Editing a nanobody against a LuxR-type helix-turn-helix domain

The surface this nanobody covers is built from short stretches of helix and a loop between helices, offering nonpolar side chains alongside exposed backbone and hydroxyl groups. It belongs to an HTH luxR-type domain-containing protein from a Dehalococcoidia bacterium. All structures here are computed, and every binding outcome is judged from those models, with nothing measured.

Target sequence: MPASRYHELPPRLRPVLVELIKGQTNAEIASSCALTVHTIEKYVSDLLAFFQCRNRTELISRTLRGEFGDLTDFGEVSV

Starting nanobody sequence: EVQLQASGGGLVQAGGSLRLSCAASRSIRNLLIMGWYRQAPGKQRELVASIFDDGITDYPDSVKGRFAISRDNAENTVYLQMNSLKPEDTAVYYCNTLTFALRRFWGQGTQVTVSS

This is the structural model for those sequences.
């Protein structure tokens, strides 16, 4: 059976995805992840490419529907 | 469960250098991100440097080229080398970490004071 897509996600992108699906802005994600806003902008683009989503709304929606697997693969996730 | 000890702060004249240390209670190979923040009186806390487990670093423009974050896996320690210090760098500096389980832990602050 295919495993979740999350274990293939580069680790640097994982915390960004978790904060993004909570509905955080790029500035809020930057603060939460100890990264600059410029880096968050780049990583959101990388996430869209990895999951083949057109925009962050699609990424959030498909993630919350479980289309890419179980988010608990990253460990504890607060939503 | 991750305890962080920041040290190395002090008083320094403008143009001088300091190196801060952040020692972790567990192997830093198991920590996804280590970072340094600072907070001056009356100001919001701001990121000054971060380093990933694989060595990728990130800096805001205010310190880029003057500050360097590095890691020593054998010592379970992350360092912040601060060069060309300015009075504006005066703040309490804090280290923190985000684990691979995406849990965040903070160390106690260390005071850095840069006199003109």

Numbering is sequential along each chain, with no antibody scheme applied. At the start, the binder's L32, L98, F100 and L102 gather around the target's P11, P15 and V18. The binder's Y37, L47, S50, F52, D58 and P60 line the target's A34–T36 loop and its surroundings. Each variant is made from, and compared with, the best design so far, called the reference.

Is A101S likely to make the binder stickier toward the target? Prediction: no, likely unchanged. This CDR3 alanine only grazes the target's E76, and serine grazes F74 and E76. The position seems too peripheral for an added hydroxyl to matter, and the starting design remains the reference.

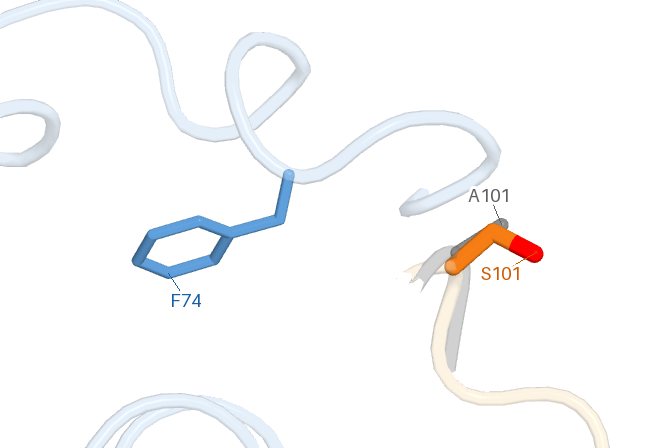
A101S beside the target's F74, with the old side chain gray, the new one orange and target residues blue. In every panel, a dashed line is a polar contact in that particular model; a bond that most other predictions lack is treated as absent in the text.

What does D58G do to affinity for the target? Prediction: it reduces it sharply. In CDR2, D58 rests against the target's T36 and hydrogen bonds to its backbone and to the side chains of T36 and T39. Glycine has no carboxylate to accept these bonds, which probably explains why the model finds no convincing way to dock the variant.

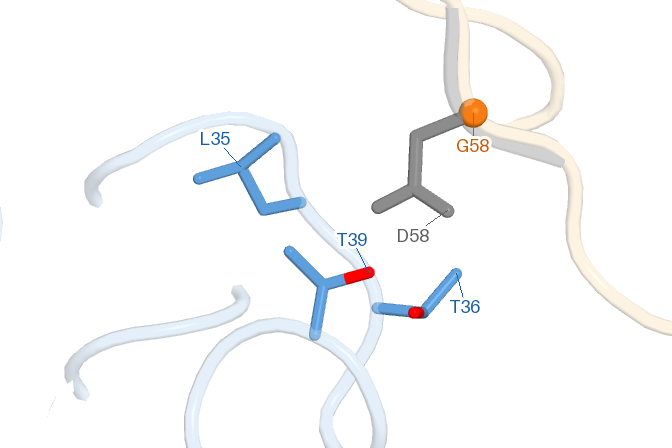
D58G laid onto the earlier design's pose, with the target's L35, T36 and T39.

Would the binder bind better or worse after D58Y and N96D together? Prediction: far worse, with no reliable placement on the target. Tyrosine puts a bulky ring where aspartate bonded to the target's T36 and T39, while N96D adds a charge at a CDR3 position that only brushed A34. Losing the aspartate could be enough, given D58G, but the edits are not separated here.

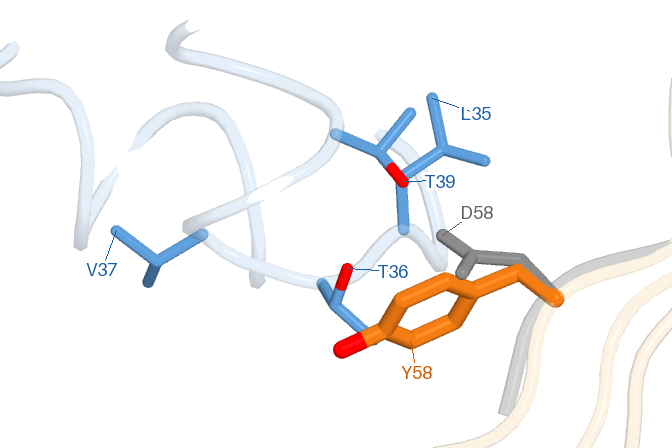
D58Y laid onto the earlier design's pose, with the target's L35, T36, V37 and T39.

For the R104H variant, in which direction does binding move? Prediction: upward, binding improves. Both arginine and histidine at this CDR3 position hydrogen bond to the backbone of the target's S32, so the contacts do not explain the gain. A shorter, less charged side chain may simply be easier to accommodate. R104H enters the reference.

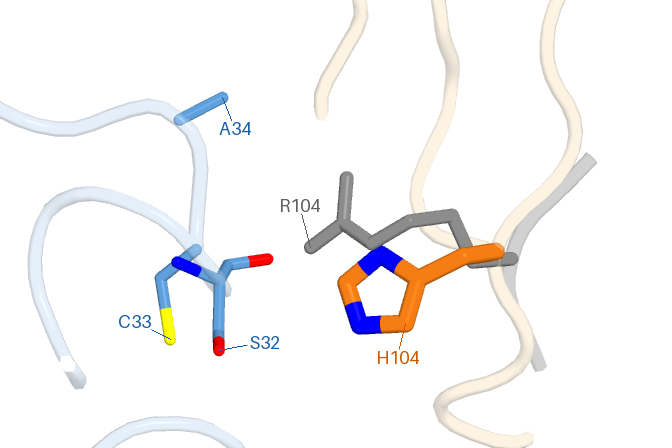
R104H with the target's S32, C33 and A34.

Is D53N likely to make the binder stickier? Prediction: no, it should hold about as well as before. Neither aspartate nor asparagine at this CDR2 position keeps in contact with the target, so removing the charge has little to act on. The reference keeps D53.

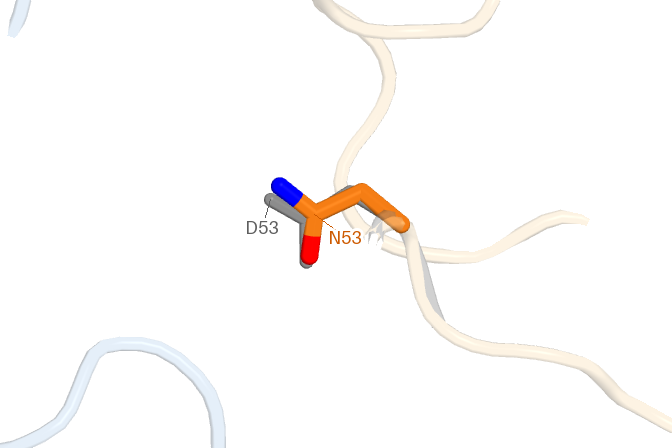
D53N, with no target residue close enough to be drawn.

What does L98I do to affinity? Prediction: it raises it substantially. Leucine at this CDR3 position lies against the target's P15, whereas isoleucine lies against C33, and the binder's L102 meanwhile loses touch with V18. Isoleucine is equally nonpolar but branches nearer the backbone, a shape that may better suit the space between the helices bearing P15 and C33. L98I joins R104H in the reference.

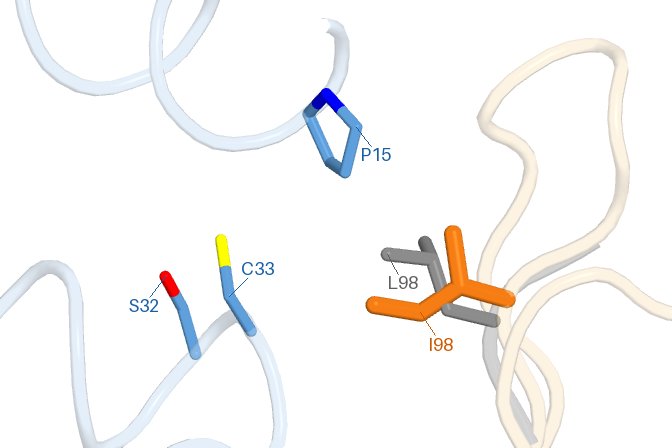
L98I with the target's P15, S32 and C33.

Would binding be better or worse after S50T? Prediction: much worse. Serine and threonine at this CDR2 position both sit against the target's A34 and hydrogen bond to its backbone, so the contacts alone do not account for the drop. One possibility is that the extra methyl group crowds a close fit against the loop. Serine stays.

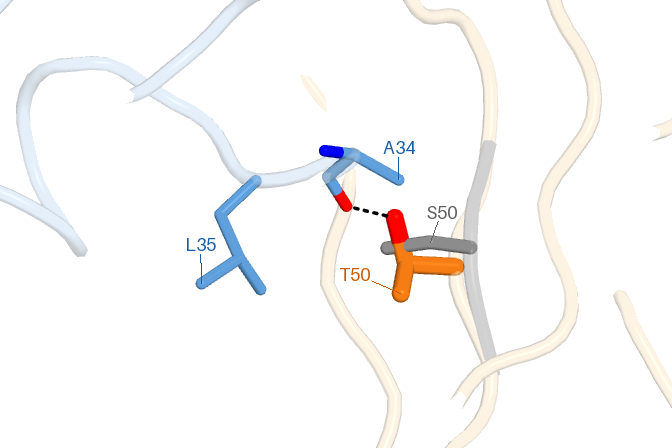
S50T with the target's A34 and L35.

With D53N and A101S combined, which way does binding shift? Prediction: no real change in either direction. Binder residue 53 still has no lasting target contact, and residue 101 skims the target's F74, G75 and E76 as alanine, or F74 and E76 as serine. The result agrees with the earlier single edits, and neither is kept.

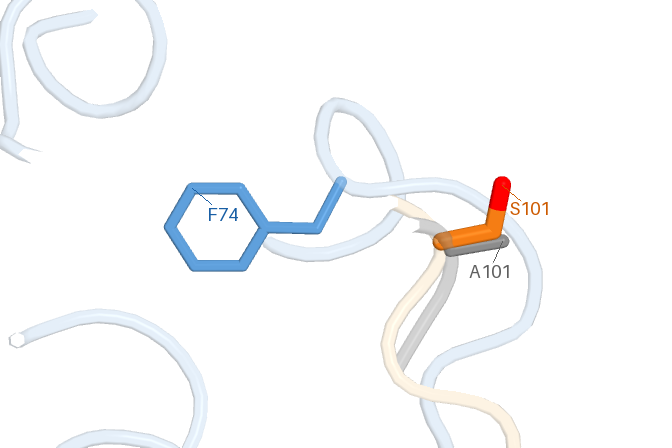
A101S, from the paired variant, with the target's F74.

Is L102R likely to make the binder stickier? Prediction: no, likely far less sticky. The CDR3 leucine nestles against the target's R14, P15 and F74, and with arginine there the model cannot settle on a bound arrangement. A plausible reason is that a long, positively charged side chain disrupts nonpolar packing and faces the like charge of R14.

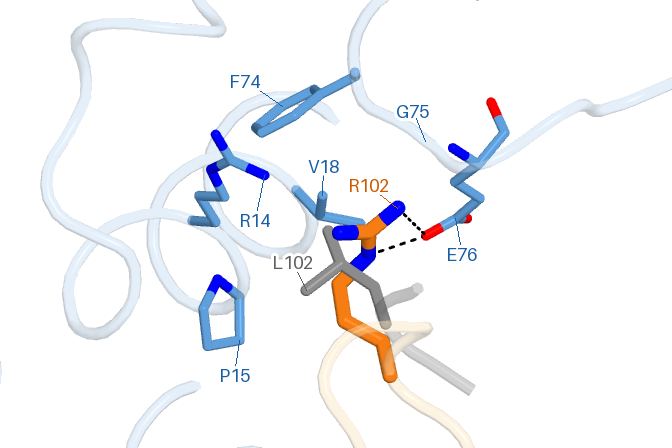
L102R with the target's R14, P15, V18, F74, G75 and E76.

What do G35M and D58R together do to affinity? Prediction: they reduce it greatly, leaving no trustworthy model of the complex. The binder's G35, in CDR1, barely reaches the target's A34, and methionine adds considerable bulk there. Arginine at 58 reverses the charge and cannot accept hydrogen bonds from the target's T36 and T39 as aspartate can. Either edit, or both, could be responsible.

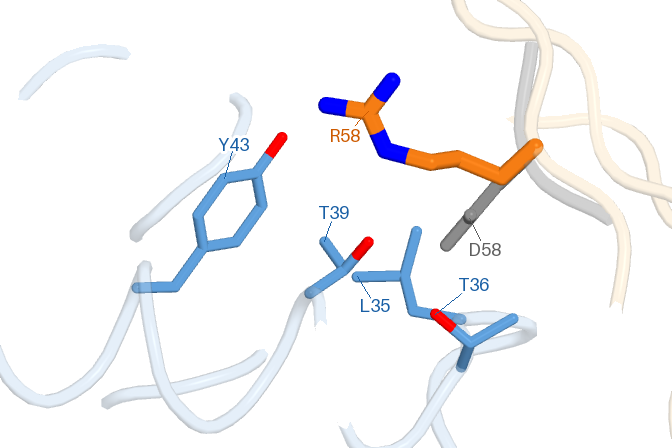
D58R laid onto the earlier design's pose, with the target's L35, T36, T39 and Y43.

Would the binder bind better or worse after F52I? Prediction: neither, it should be similar. Phenylalanine in CDR2 leans on the target's R12 and L35, and isoleucine reaches the same residues. Nonpolar bulk appears sufficient here, with no need for an aromatic ring. The reference retains F52.

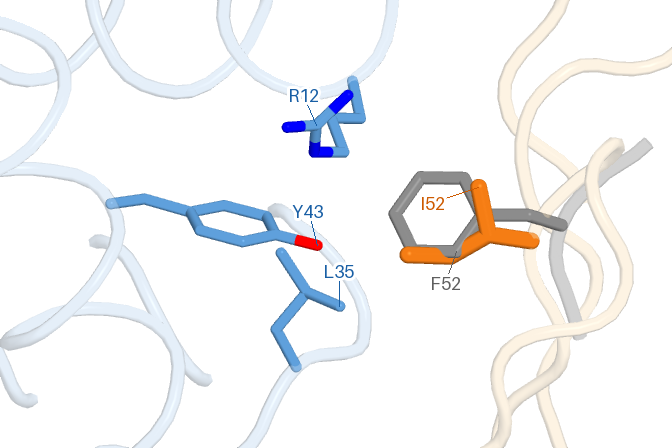
F52I with the target's R12, L35 and Y43.

For S50K, in which direction does binding go? Prediction: steeply downward, with no dependable docking. The small serine fits against the target's A34 and bonds to its backbone, while lysine is long and charged. Together with S50T, this suggests there is little spare room against the loop.

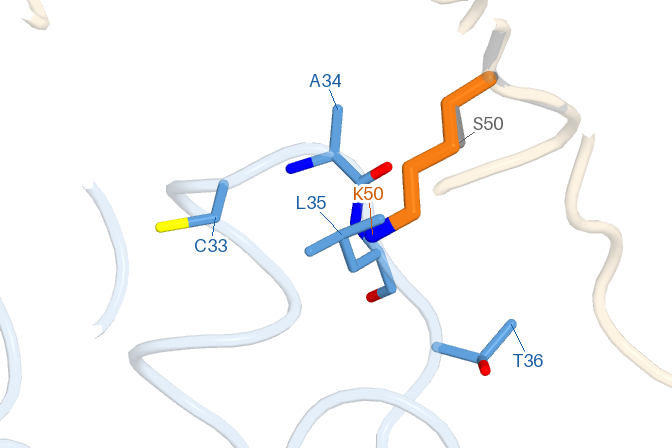
S50K laid onto the earlier design's pose, with the target's C33, A34, L35 and T36.

Are S50G and F52M together likely to make the binder stickier? Prediction: no, likely less sticky. Glycine gives up the hydrogen bond to the target's A34 and scarcely meets that residue, while methionine keeps R12 but loses L35. Elsewhere, the binder's P60 leaves T36 and its H104 settles against S32. The hold on the loop appears looser, though the cost cannot be assigned to either edit alone.

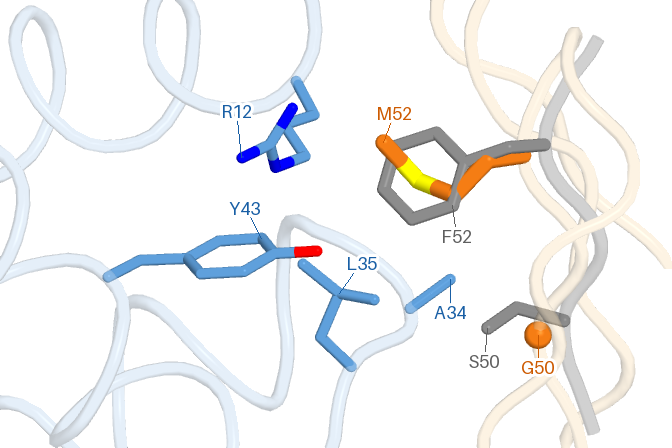
F52M and S50G with the target's R12, A34, L35 and Y43.

What do L102V and H104T together do to affinity? Prediction: they raise it. Valine keeps leucine's contacts with the target's R14 and P15 and exchanges F74 for V18. Histidine by now only brushes S32, and threonine has no persistent contact. The binder's I98 also gains P15, and the backbone of its F100 forms a hydrogen bond to R14, although its Y37 stops pressing on S31. Smaller side chains may let CDR3 seat more closely on the helix, but neither edit can be credited alone. Both join I98 in the reference.

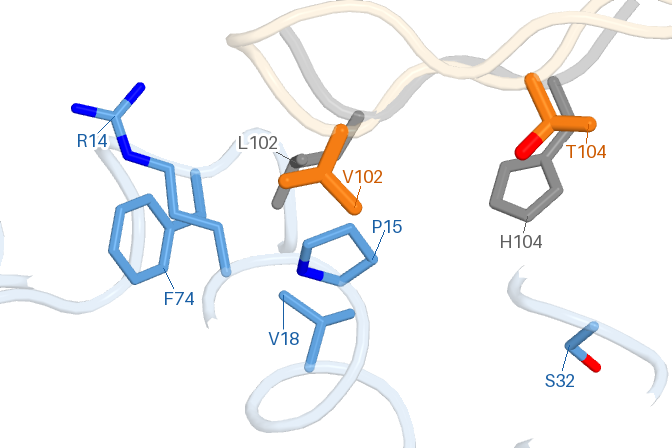
L102V and H104T with the target's R14, P15, V18, S32 and F74.

Would binding be better or worse after I98S? Prediction: considerably worse, and the binder's position becomes uncertain. Isoleucine now spans the target's P15 and C33. Serine is short and polar, so it would presumably leave that nonpolar space unfilled. I98 stays.

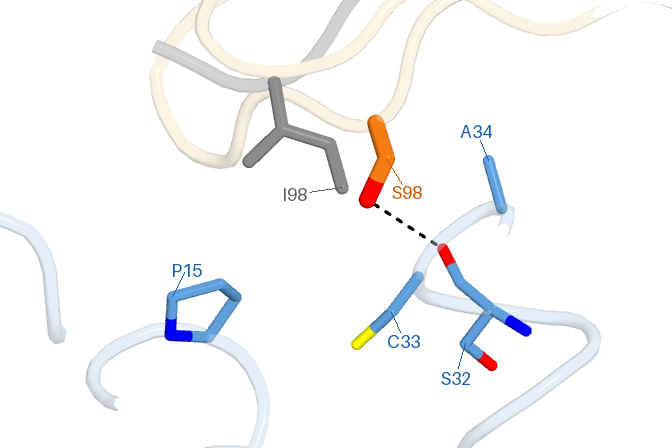
I98S with the target's P15, S32, C33 and A34.

For L32T, which way does binding move? Prediction: far downward, with no well-defined complex. This CDR1 leucine covers the target's P11 and P15, whose rings offer nonpolar surface. Threonine has less reach and carries a hydroxyl, so it probably covers them poorly. The reference keeps L32.

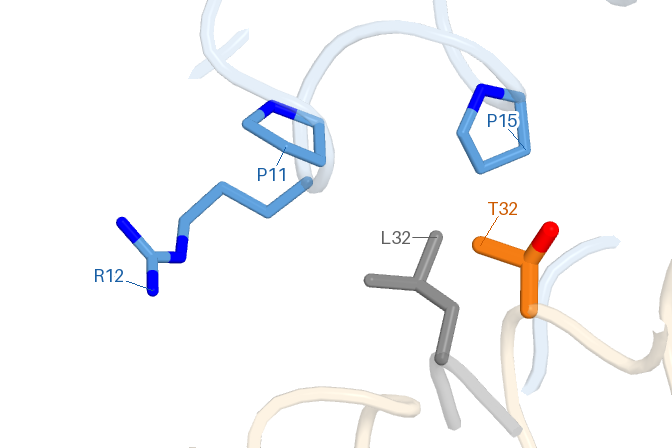
L32T with the target's P11, R12 and P15.

Are S50T and D58Y together likely to make the binder stickier? Prediction: no, likely much less sticky, and no credible binding mode emerges. The edits replace the serine that bonds to the target's A34 and the aspartate that bonds to T36 and T39. S50T alone was already costly, as was every variant lacking D58, so both may contribute. Neither is adopted.

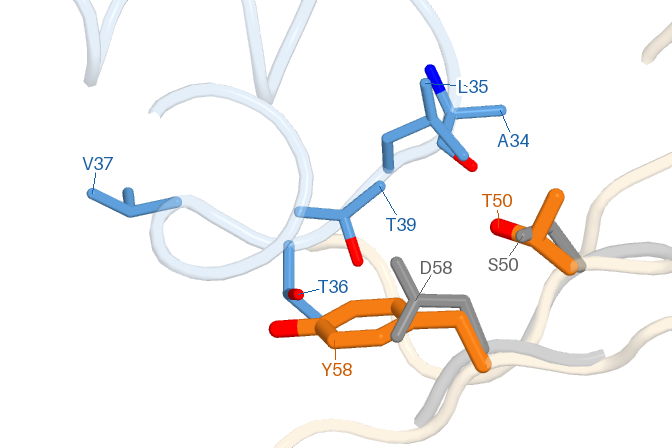
D58Y and S50T laid onto the earlier design's pose, with the target's A34, L35, T36, V37 and T39.

What does I98L do to affinity? Prediction: it reduces it sharply. Restoring the original leucine keeps the contact with the target's P15 but loses C33. This mirrors the earlier gain from L98I, now with different CDR3 neighbors, and suggests that side-chain shape matters beyond nonpolar character. Isoleucine stays.

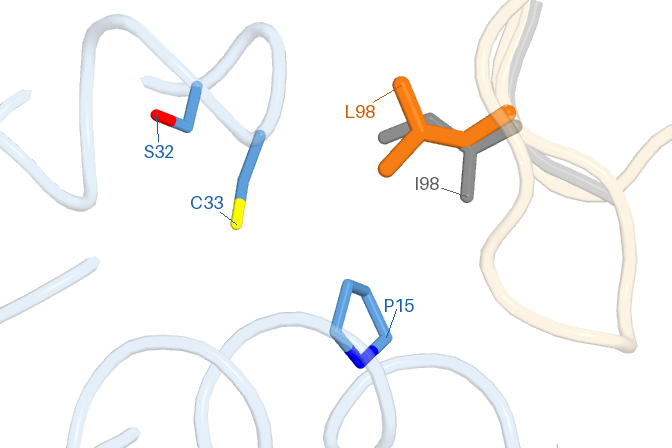
I98L with the target's P15, S32 and C33.

The best design overall carries L98I, L102V and R104T, the last reached by way of histidine. It is predicted to bind far better than the starting nanobody, and its interface is modelled with confidence.

Final nanobody sequence: EVQLQASGGGLVQAGGSLRLSCAASRSIRNLLIMGWYRQAPGKQRELVASIFDDGITDYPDSVKGRFAISRDNAENTVYLQMNSLKPEDTAVYYCNTITFAVRTFWGQGTQVTVSS

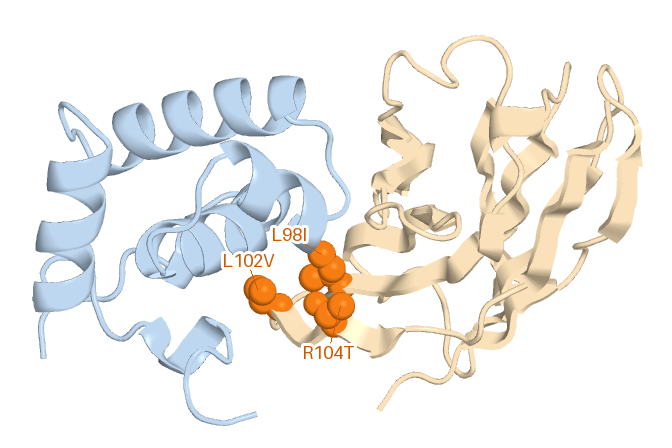
The whole final complex, with the target pale blue, the binder pale orange and side chains that differ from the start as orange spheres.

For this target, the predictions favor nonpolar cover on the helical surface around P11, P15, V18 and C33. On the binder, that means leucine at 32, isoleucine at 98 and a compact nonpolar residue at 102, where valine paired with T104 fares best. The binder's F100 adds packing against P11 and a backbone hydrogen bond to R14. Threonine at 32, serine or leucine at 98, and arginine at 102 are all strongly disfavored.

Along the target's A34–T36 loop, the predictions favor small, precisely placed polar groups: binder S50 for the backbone of A34, and binder D58 for T36 and T39. Every variant replacing either is predicted to bind less well, so both are best kept, and extra bulk at 50 avoided. The framework residues Y37, L47 and P60 support this region in the model but are never edited. Binder position 52 accepts phenylalanine or isoleucine against the target's R12 and L35, position 104 appears not to need a target contact, and the conservative edits tried at 53 and 101 make little predicted difference.